Engineer: The target is KaiC protein from Haloferacaceae, possibly a single domain of it: METPVDDLTFSRSLSALKQRGSNLLVVGSAAETVRKAAARRFLGDGVGESRRRLFVFTDAAHTDTTIGSGPVTHGTTRVVTRETPTRGAAGVQQPSAATPTELPSSTQREEIEHRTVDSEQLGTLAWAIEQELSGFERDGGPFATGELRLCFDSLTPLLSTHDTPAVLRFLRAIGNRVRADSGMAHYHLPVARDDPAVDELAPLFDAVIELRLSDGRPEHRWILRDESFESDWLPL

The starting binder is a nanobody: QVQLQESGGGLVQAGGSLRLSCAVSGITVSFYDMYWYRQAPGKQRELVAIIFISGSTKYADSAKGRFTISRDNTKNTVYLQMDNLKPEDTAVYYCNASDFWDSYWGQGTQVTVSS

Computed backbone of the complex, before any changes:
Amino acid sequence: METPVDDLTFSRSLSALKQRGSNLLVVGSAAETVRKAAARRFLGDGVGESRRRLFVFTDAAHTDTTIGSGPVTHGTTRVVTRETPTRGAAGVQQPSAATPTELPSSTQREEIEHRTVDSEQLGTLAWAIEQELSGFERDGGPFATGELRLCFDSLTPLLSTHDTPAVLRFLRAIGNRVRADSGMAHYHLPVARDDPAVDELAPLFDAVIELRLSDGRPEHRWILRDESFESDWLPL
Amino acid sequence: QVQLQESGGGLVQAGGSLRLSCAVSGITVSFYDMYWYRQAPGKQRELVAIIFISGSTKYADSAKGRFTISRDNTKNTVYLQMDNLKPEDTAVYYCNASDFWDSYWGQGTQVTVSS
């Protein structure tokens, strides 16, 4: 029987996060299709509103295809992809045939800037992200509240190849920049919510978003650290 | 494509009643917090009423006791019942569906209350 106060408090907490910029950790063992549905929702498709979207992919084999095949929204898109370093320094030679089709075709370059990072150093990745964010500002001016949308997919390769303090330092730097732009960033870590990595990383984030598939429907819920609140499950 | 279509506005004498409707397609109204806002000429848009996903409601002070927000999930429609209307209620009324990620607006419906 109770009170609209709890709903209002939750709504106010989320509004504050949107106004000051937010960094959200997205977890769950749900299938990739659920994570893609979440990213599309989190990147926003407000009719008539421009969004400036930065994708950061840390595994080139998992480059999100929704950029090229999903509904086209207004705004610009930039992509940073970290590739596994090649073995080219000492040895095995370059491909003998034509360069593979890794380069975008003319159909993709109009609204999408691509940057590839072929270093495992987090500093190089951080720099590349900063360059793309600065590029948005050069092209379109300062960000309006909630206009910048950042999708980081995923934290798994970072955690498997770097020590935790380095990853935390990297995430703090990116998160601070997102807040400075009043942006909304989400970072995928596709593990179960009770995985120890979630608790280890959660203090860097304003909230944890848990994903699931329930009766064929993708859902998410909010876990707000400051309020110790868990929301009901909400549709994606 | 998400669309919110308001209707039910018009001219009414002070003391009268109107029921506004917001027919929604492309999203499910019970999965969003649904809002009514209004904007009088020369004024900023102001909140009138909310119905949260849970079904609980909140009203602006100017509307409390006179207006009732409700939703019909089978028709995917949100309503604003407005009773005891006053000339100061004259405004364009907007339906809005919002969550953290997205906000969708209708085109508005004019309500004019004559004295």

What does the site look like?

Analyst: The structures, and every verdict on binding, come from computation rather than measurement. Numbering is sequential along each chain, with no antibody scheme.

The binder's CDR3 sets F100 against target L14, L17, K18, L24, M184 and W222, with W101 beside it on a largely hydrophobic patch that includes F42. Binder D99 and D102 form salt bridges with target R41. In CDR2, F52 rests on target D7 and L8, while S54 and S56 hydrogen-bond to D7. In CDR1, F31 lies on target P235.

Engineer: Is S56R good or bad for binding?

Analyst: Bad, by prediction. The binder's serine offers a short hydrogen bond to target D7. Arginine could in principle pair with that aspartate, but the variant has no reliable pose, so perhaps it is too long for the spot.

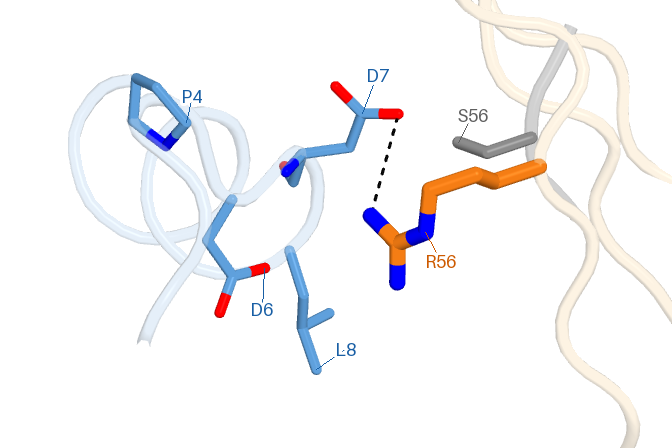
S56R near target D7 and L8, with the old side chain in gray, the new one in orange and target residues in blue. Only one of the repeated predictions is pictured each time, with dashes for its possible hydrogen bonds; some don't hold up in repeat predictions, and the text doesn't count them.

Engineer: A colleague thinks Y32L/F52L/S54T binds more poorly than the running best. Is that so?

Analyst: Yes, far more poorly in the prediction. Binder Y32 loses the hydroxyl that bonds to target R41, F52 loses the ring lying on D7 and L8, and S54 gains a methyl beside its bond to D7. With no dependable pose, I cannot divide the blame.

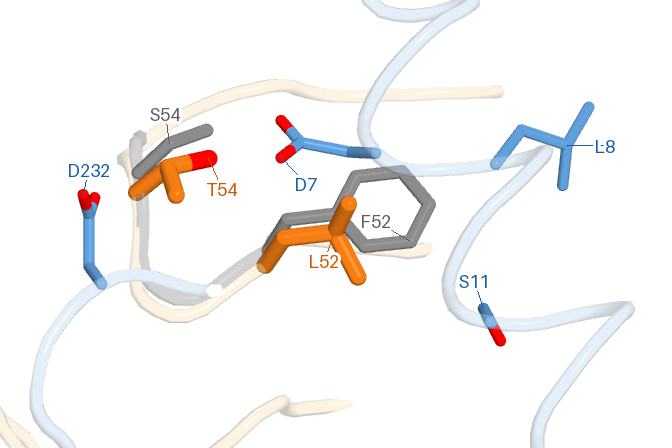
F52L and S54T laid onto the earlier pose, near target D7, L8 and S11.

Engineer: Does T57Y/K58W/W101L make the binder less effective?

Analyst: Yes, it is predicted to be much less effective. In the running best, T57 has no lasting contact, K58 touches target L8, and W101 spreads over L24, R41, F42, M184 and W222. Leucine probably cannot cover that much surface, though the added bulk in CDR2 could also explain why the pose is uncertain.

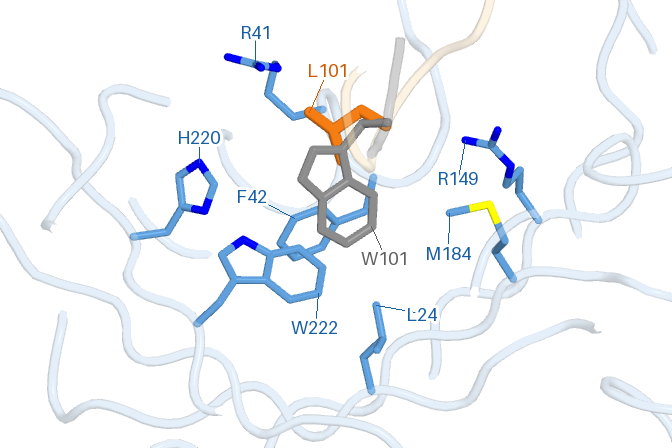
W101L among target L24, R41, F42, M184 and W222.

Engineer: Before I order F31L/F52L/F100L, does it hurt binding?

Analyst: Yes, predicted binding suffers badly, and no trustworthy pose emerges. The binder gives up rings on target P235, on D7 and L8, and in the pocket around L24 and W222. Leucine is still hydrophobic, which suggests that size or shape matters in at least one of those places.

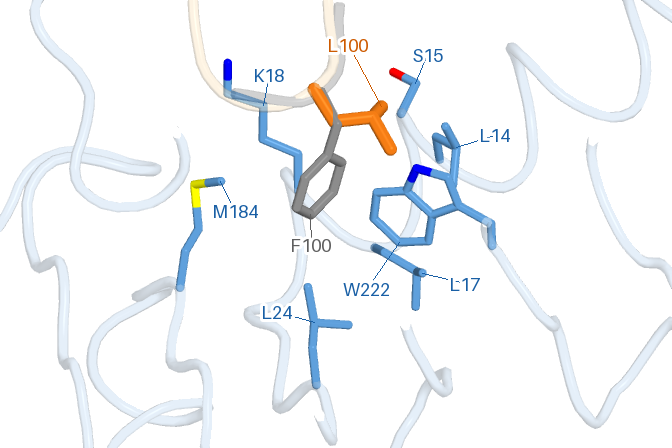
F100L laid onto the earlier pose, near target L14, L17, K18, L24 and W222.

Engineer: Good or bad for binding: F31D/W101L/D102G?

Analyst: Very bad, as computed. It puts a charge where the binder meets target P235, shrinks W101 and removes the salt bridge from D102 to target R41. Any of these could contribute, and the model cannot place the variant with confidence.

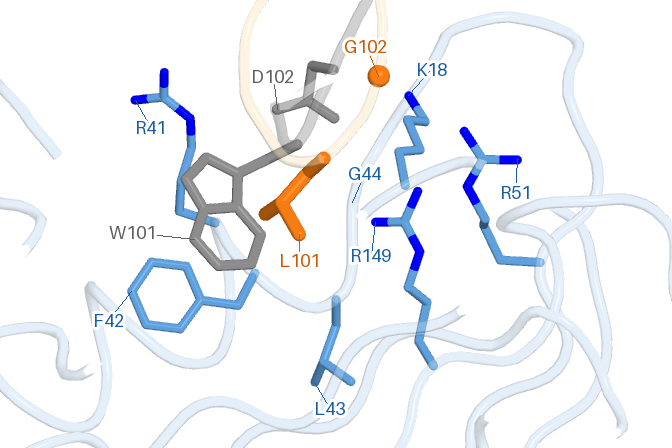
W101L and D102G laid onto the earlier pose, near target R41, F42 and R149.

Engineer: My colleague expects S103D to bind more weakly than the running best. Do you agree?

Analyst: No, it is predicted to bind more strongly, and it becomes the running best. Neither serine nor aspartate holds a steady contact with the target here, so the contacts do not explain the gain.

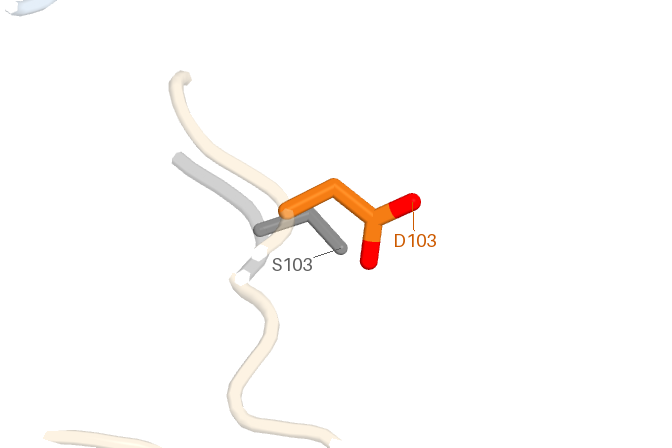
S103D, with no target residue close enough to be drawn.

Engineer: Does F31N/K58F/D99V render the binder less effective?

Analyst: No, it is modelled as far more effective, and these changes join S103D in the running best. Binder N31 keeps the contact with target P235 but drops the one F31 has with L236. F58 meets target L8 as the lysine does, now with an uncharged ring that should suit a leucine. V99 gives up the salt bridge to R41 and only grazes K18, while binder W101 comes away from M184 and W222.

That salt bridge is apparently dispensable in this combination, but no single change can take the credit.

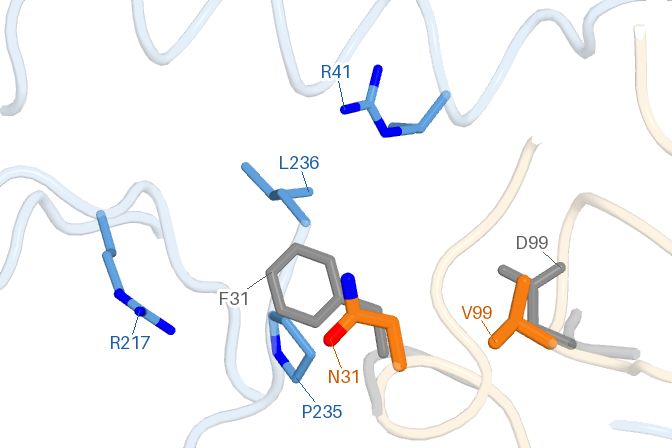
F31N and D99V, with target R41, R217, P235 and L236.

Engineer: Before D103S goes on the order sheet, does it harm binding?

Analyst: Yes, predicted binding drops, so D103 stays. In the running best, the aspartate just brushes target K18. The restored serine has no persistent contact, and the pose shifts. Aspartate has now beaten serine in two backgrounds, perhaps through a loose attraction to that lysine or an effect on the loop's shape.

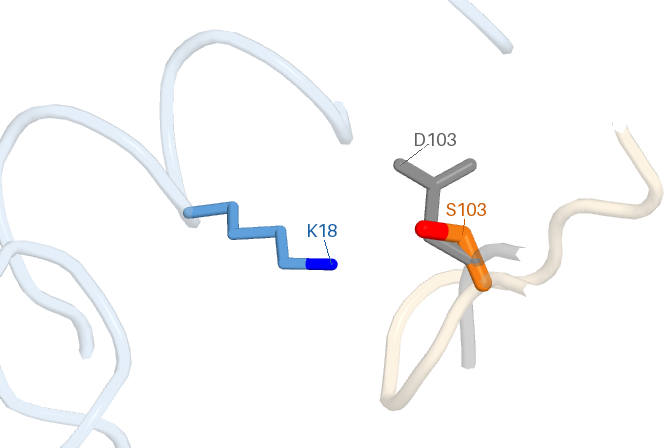
D103S near target K18.

Engineer: Is D33K/F100T/D103E good or bad for binding?

Analyst: The prediction is very bad, with no credible pose. Binder D33, at the edge of target S11, reverses its charge, D103 lengthens near K18, and F100 becomes small and polar. I suspect threonine leaves the hydrophobic pocket underfilled, but this step does not isolate that.

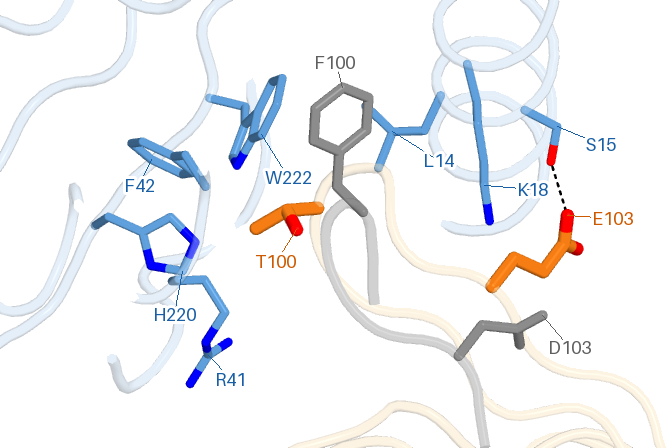
F100T and D103E, with target L14, K18, F42 and W222.

Engineer: Is my colleague right that W101Y binds less well than the running best?

Analyst: Yes, according to the prediction. The binder's tryptophan lies against target R41, F42 and H220. Tyrosine keeps R41 and F42 but loses H220. Its backbone gains a hydrogen bond to target R149, and binder Y32 gains one to R41, yet these do not compensate. The larger ring system seems to fit this surface better.

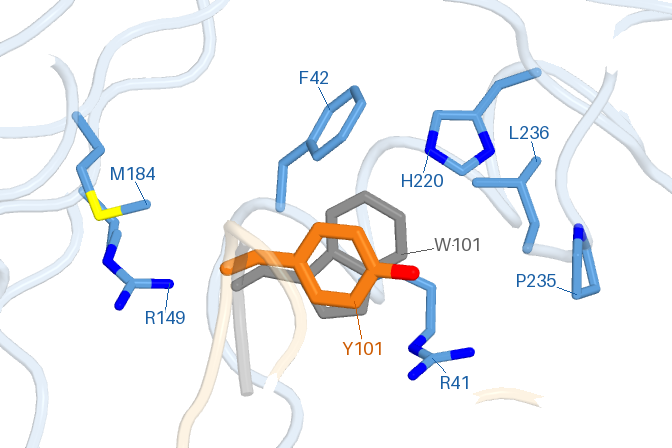
W101Y beside target R41, F42, R149 and H220.

Engineer: Does D33E/Y35F/F100W leave the binder less effective?

Analyst: Yes, it is expected to be less effective. Binder E33 reaches far enough to hydrogen-bond to target S11, while F35 lacks the hydroxyl that Y35 uses for that job. W100 stays in the pocket and picks up target F42, but loses L14 and L17. Binder S98 also gains a bond to K18. The bigger ring may fit less well, though the trade at S11 could equally be the cost.

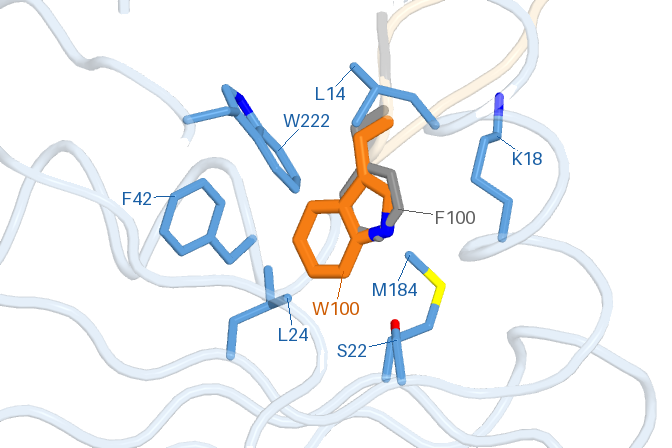
F100W among target L14, K18, L24, F42, M184 and W222.

Engineer: If I order F52L on its own, does binding suffer?

Analyst: Yes, the computed loss is large. Leucine still touches target D7 and L8, as phenylalanine does, and the hydrogen bond to target S11 passes from binder Y35 to D33. So similar a set of contacts hardly explains the drop, but a flat ring may cover this helix more closely. F52L may also have contributed to the losses in the earlier steps that include it.

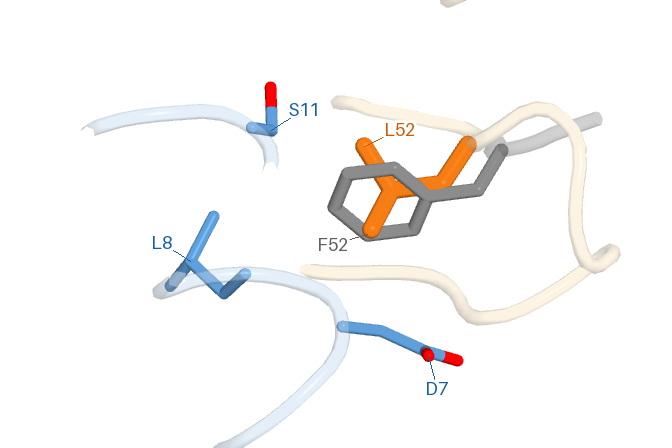
F52L beside target D7, L8 and S11.

Engineer: Good or bad for binding: N31Y/D33N/W101M?

Analyst: Very bad, as modelled. Binder Y31 still sits on target P235, and N33 still only skims S11. M101 keeps target F42 but trades R41 and H220 for L24, M184 and a backbone bond to R149. Meanwhile binder F100 gains H220 and loses L17, K18 and L24. The flexible methionine may let its neighbor slip out of place, although the CDR1 changes could contribute.

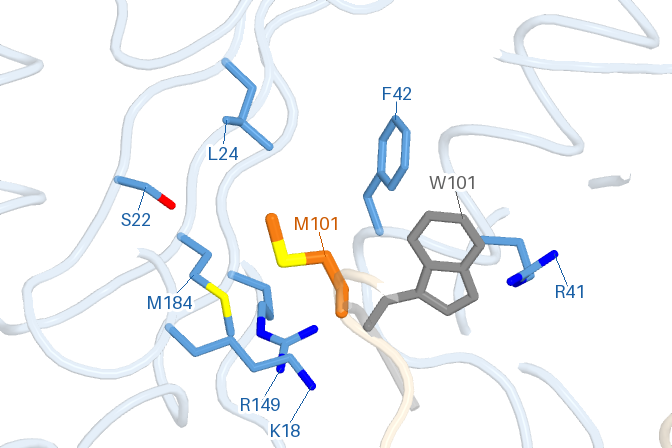
W101M near target L24, R41, F42, R149 and M184.

Engineer: My colleague thinks D33N/F52R/W101Y binds more poorly than the running best. Is that true?

Analyst: Yes, predicted binding is far poorer, and the pose is unresolved. The binder loses a charge near target S11, swaps the ring on D7 and L8 for arginine, and shrinks the ring on R41, F42 and H220. W101Y is already unfavorable alone, and losing F52 probably adds to the damage.

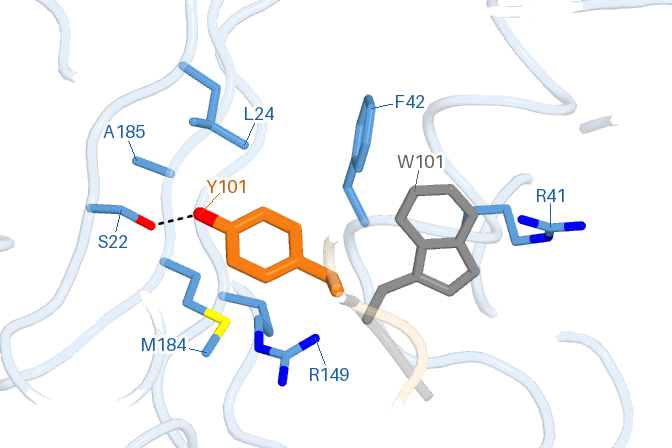
W101Y with target L24, R41, F42, R149 and M184.

Engineer: Which design comes out best overall?

Analyst: The one carrying F31N/K58F/D99V/S103D, which has a confidently modelled interface and is predicted to bind far better than the start: QVQLQESGGGLVQAGGSLRLSCAVSGITVSNYDMYWYRQAPGKQRELVAIIFISGSTFYADSAKGRFTISRDNTKNTVYLQMDNLKPEDTAVYYCNASVFWDDYWGQGTQVTVSS

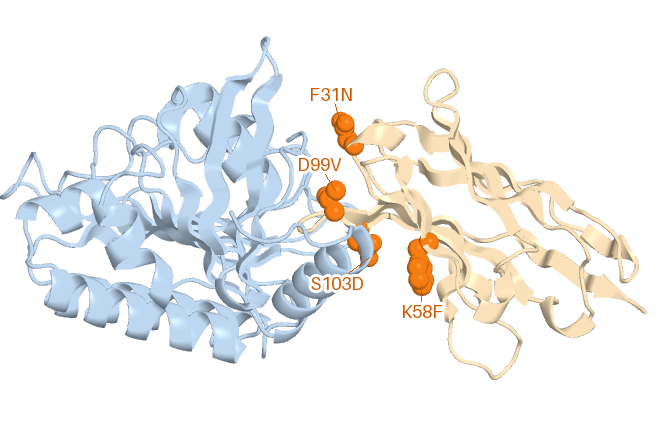
The final complex, with the target pale blue, the binder pale orange and the side chains that differ from the start as orange spheres.

Engineer: So what does this target want from a binder?

Analyst: The predictions favor aromatic side chains at the main contacts: binder F52 on target D7 and L8, W101 on R41, F42 and H220, and F100 in the pocket lined by L14, L17, K18, L24, M184 and W222. Single changes support F52 and W101, whereas F100 is only ever changed alongside others.

Around these, the favored design keeps small hydroxyls at binder S54 and S56 for target D7, Y35 for S11, and I53 against L234. The predictions also prefer aspartate to serine at binder position 103, and favor N31, F58 and V99 as a set.

They argue against arginine at 56, leucine at 52 and smaller side chains at 101. They also caution against judging a change by its hydrogen bonds or salt bridges alone, since predicted binding can fall as these are added and rise as they are lost.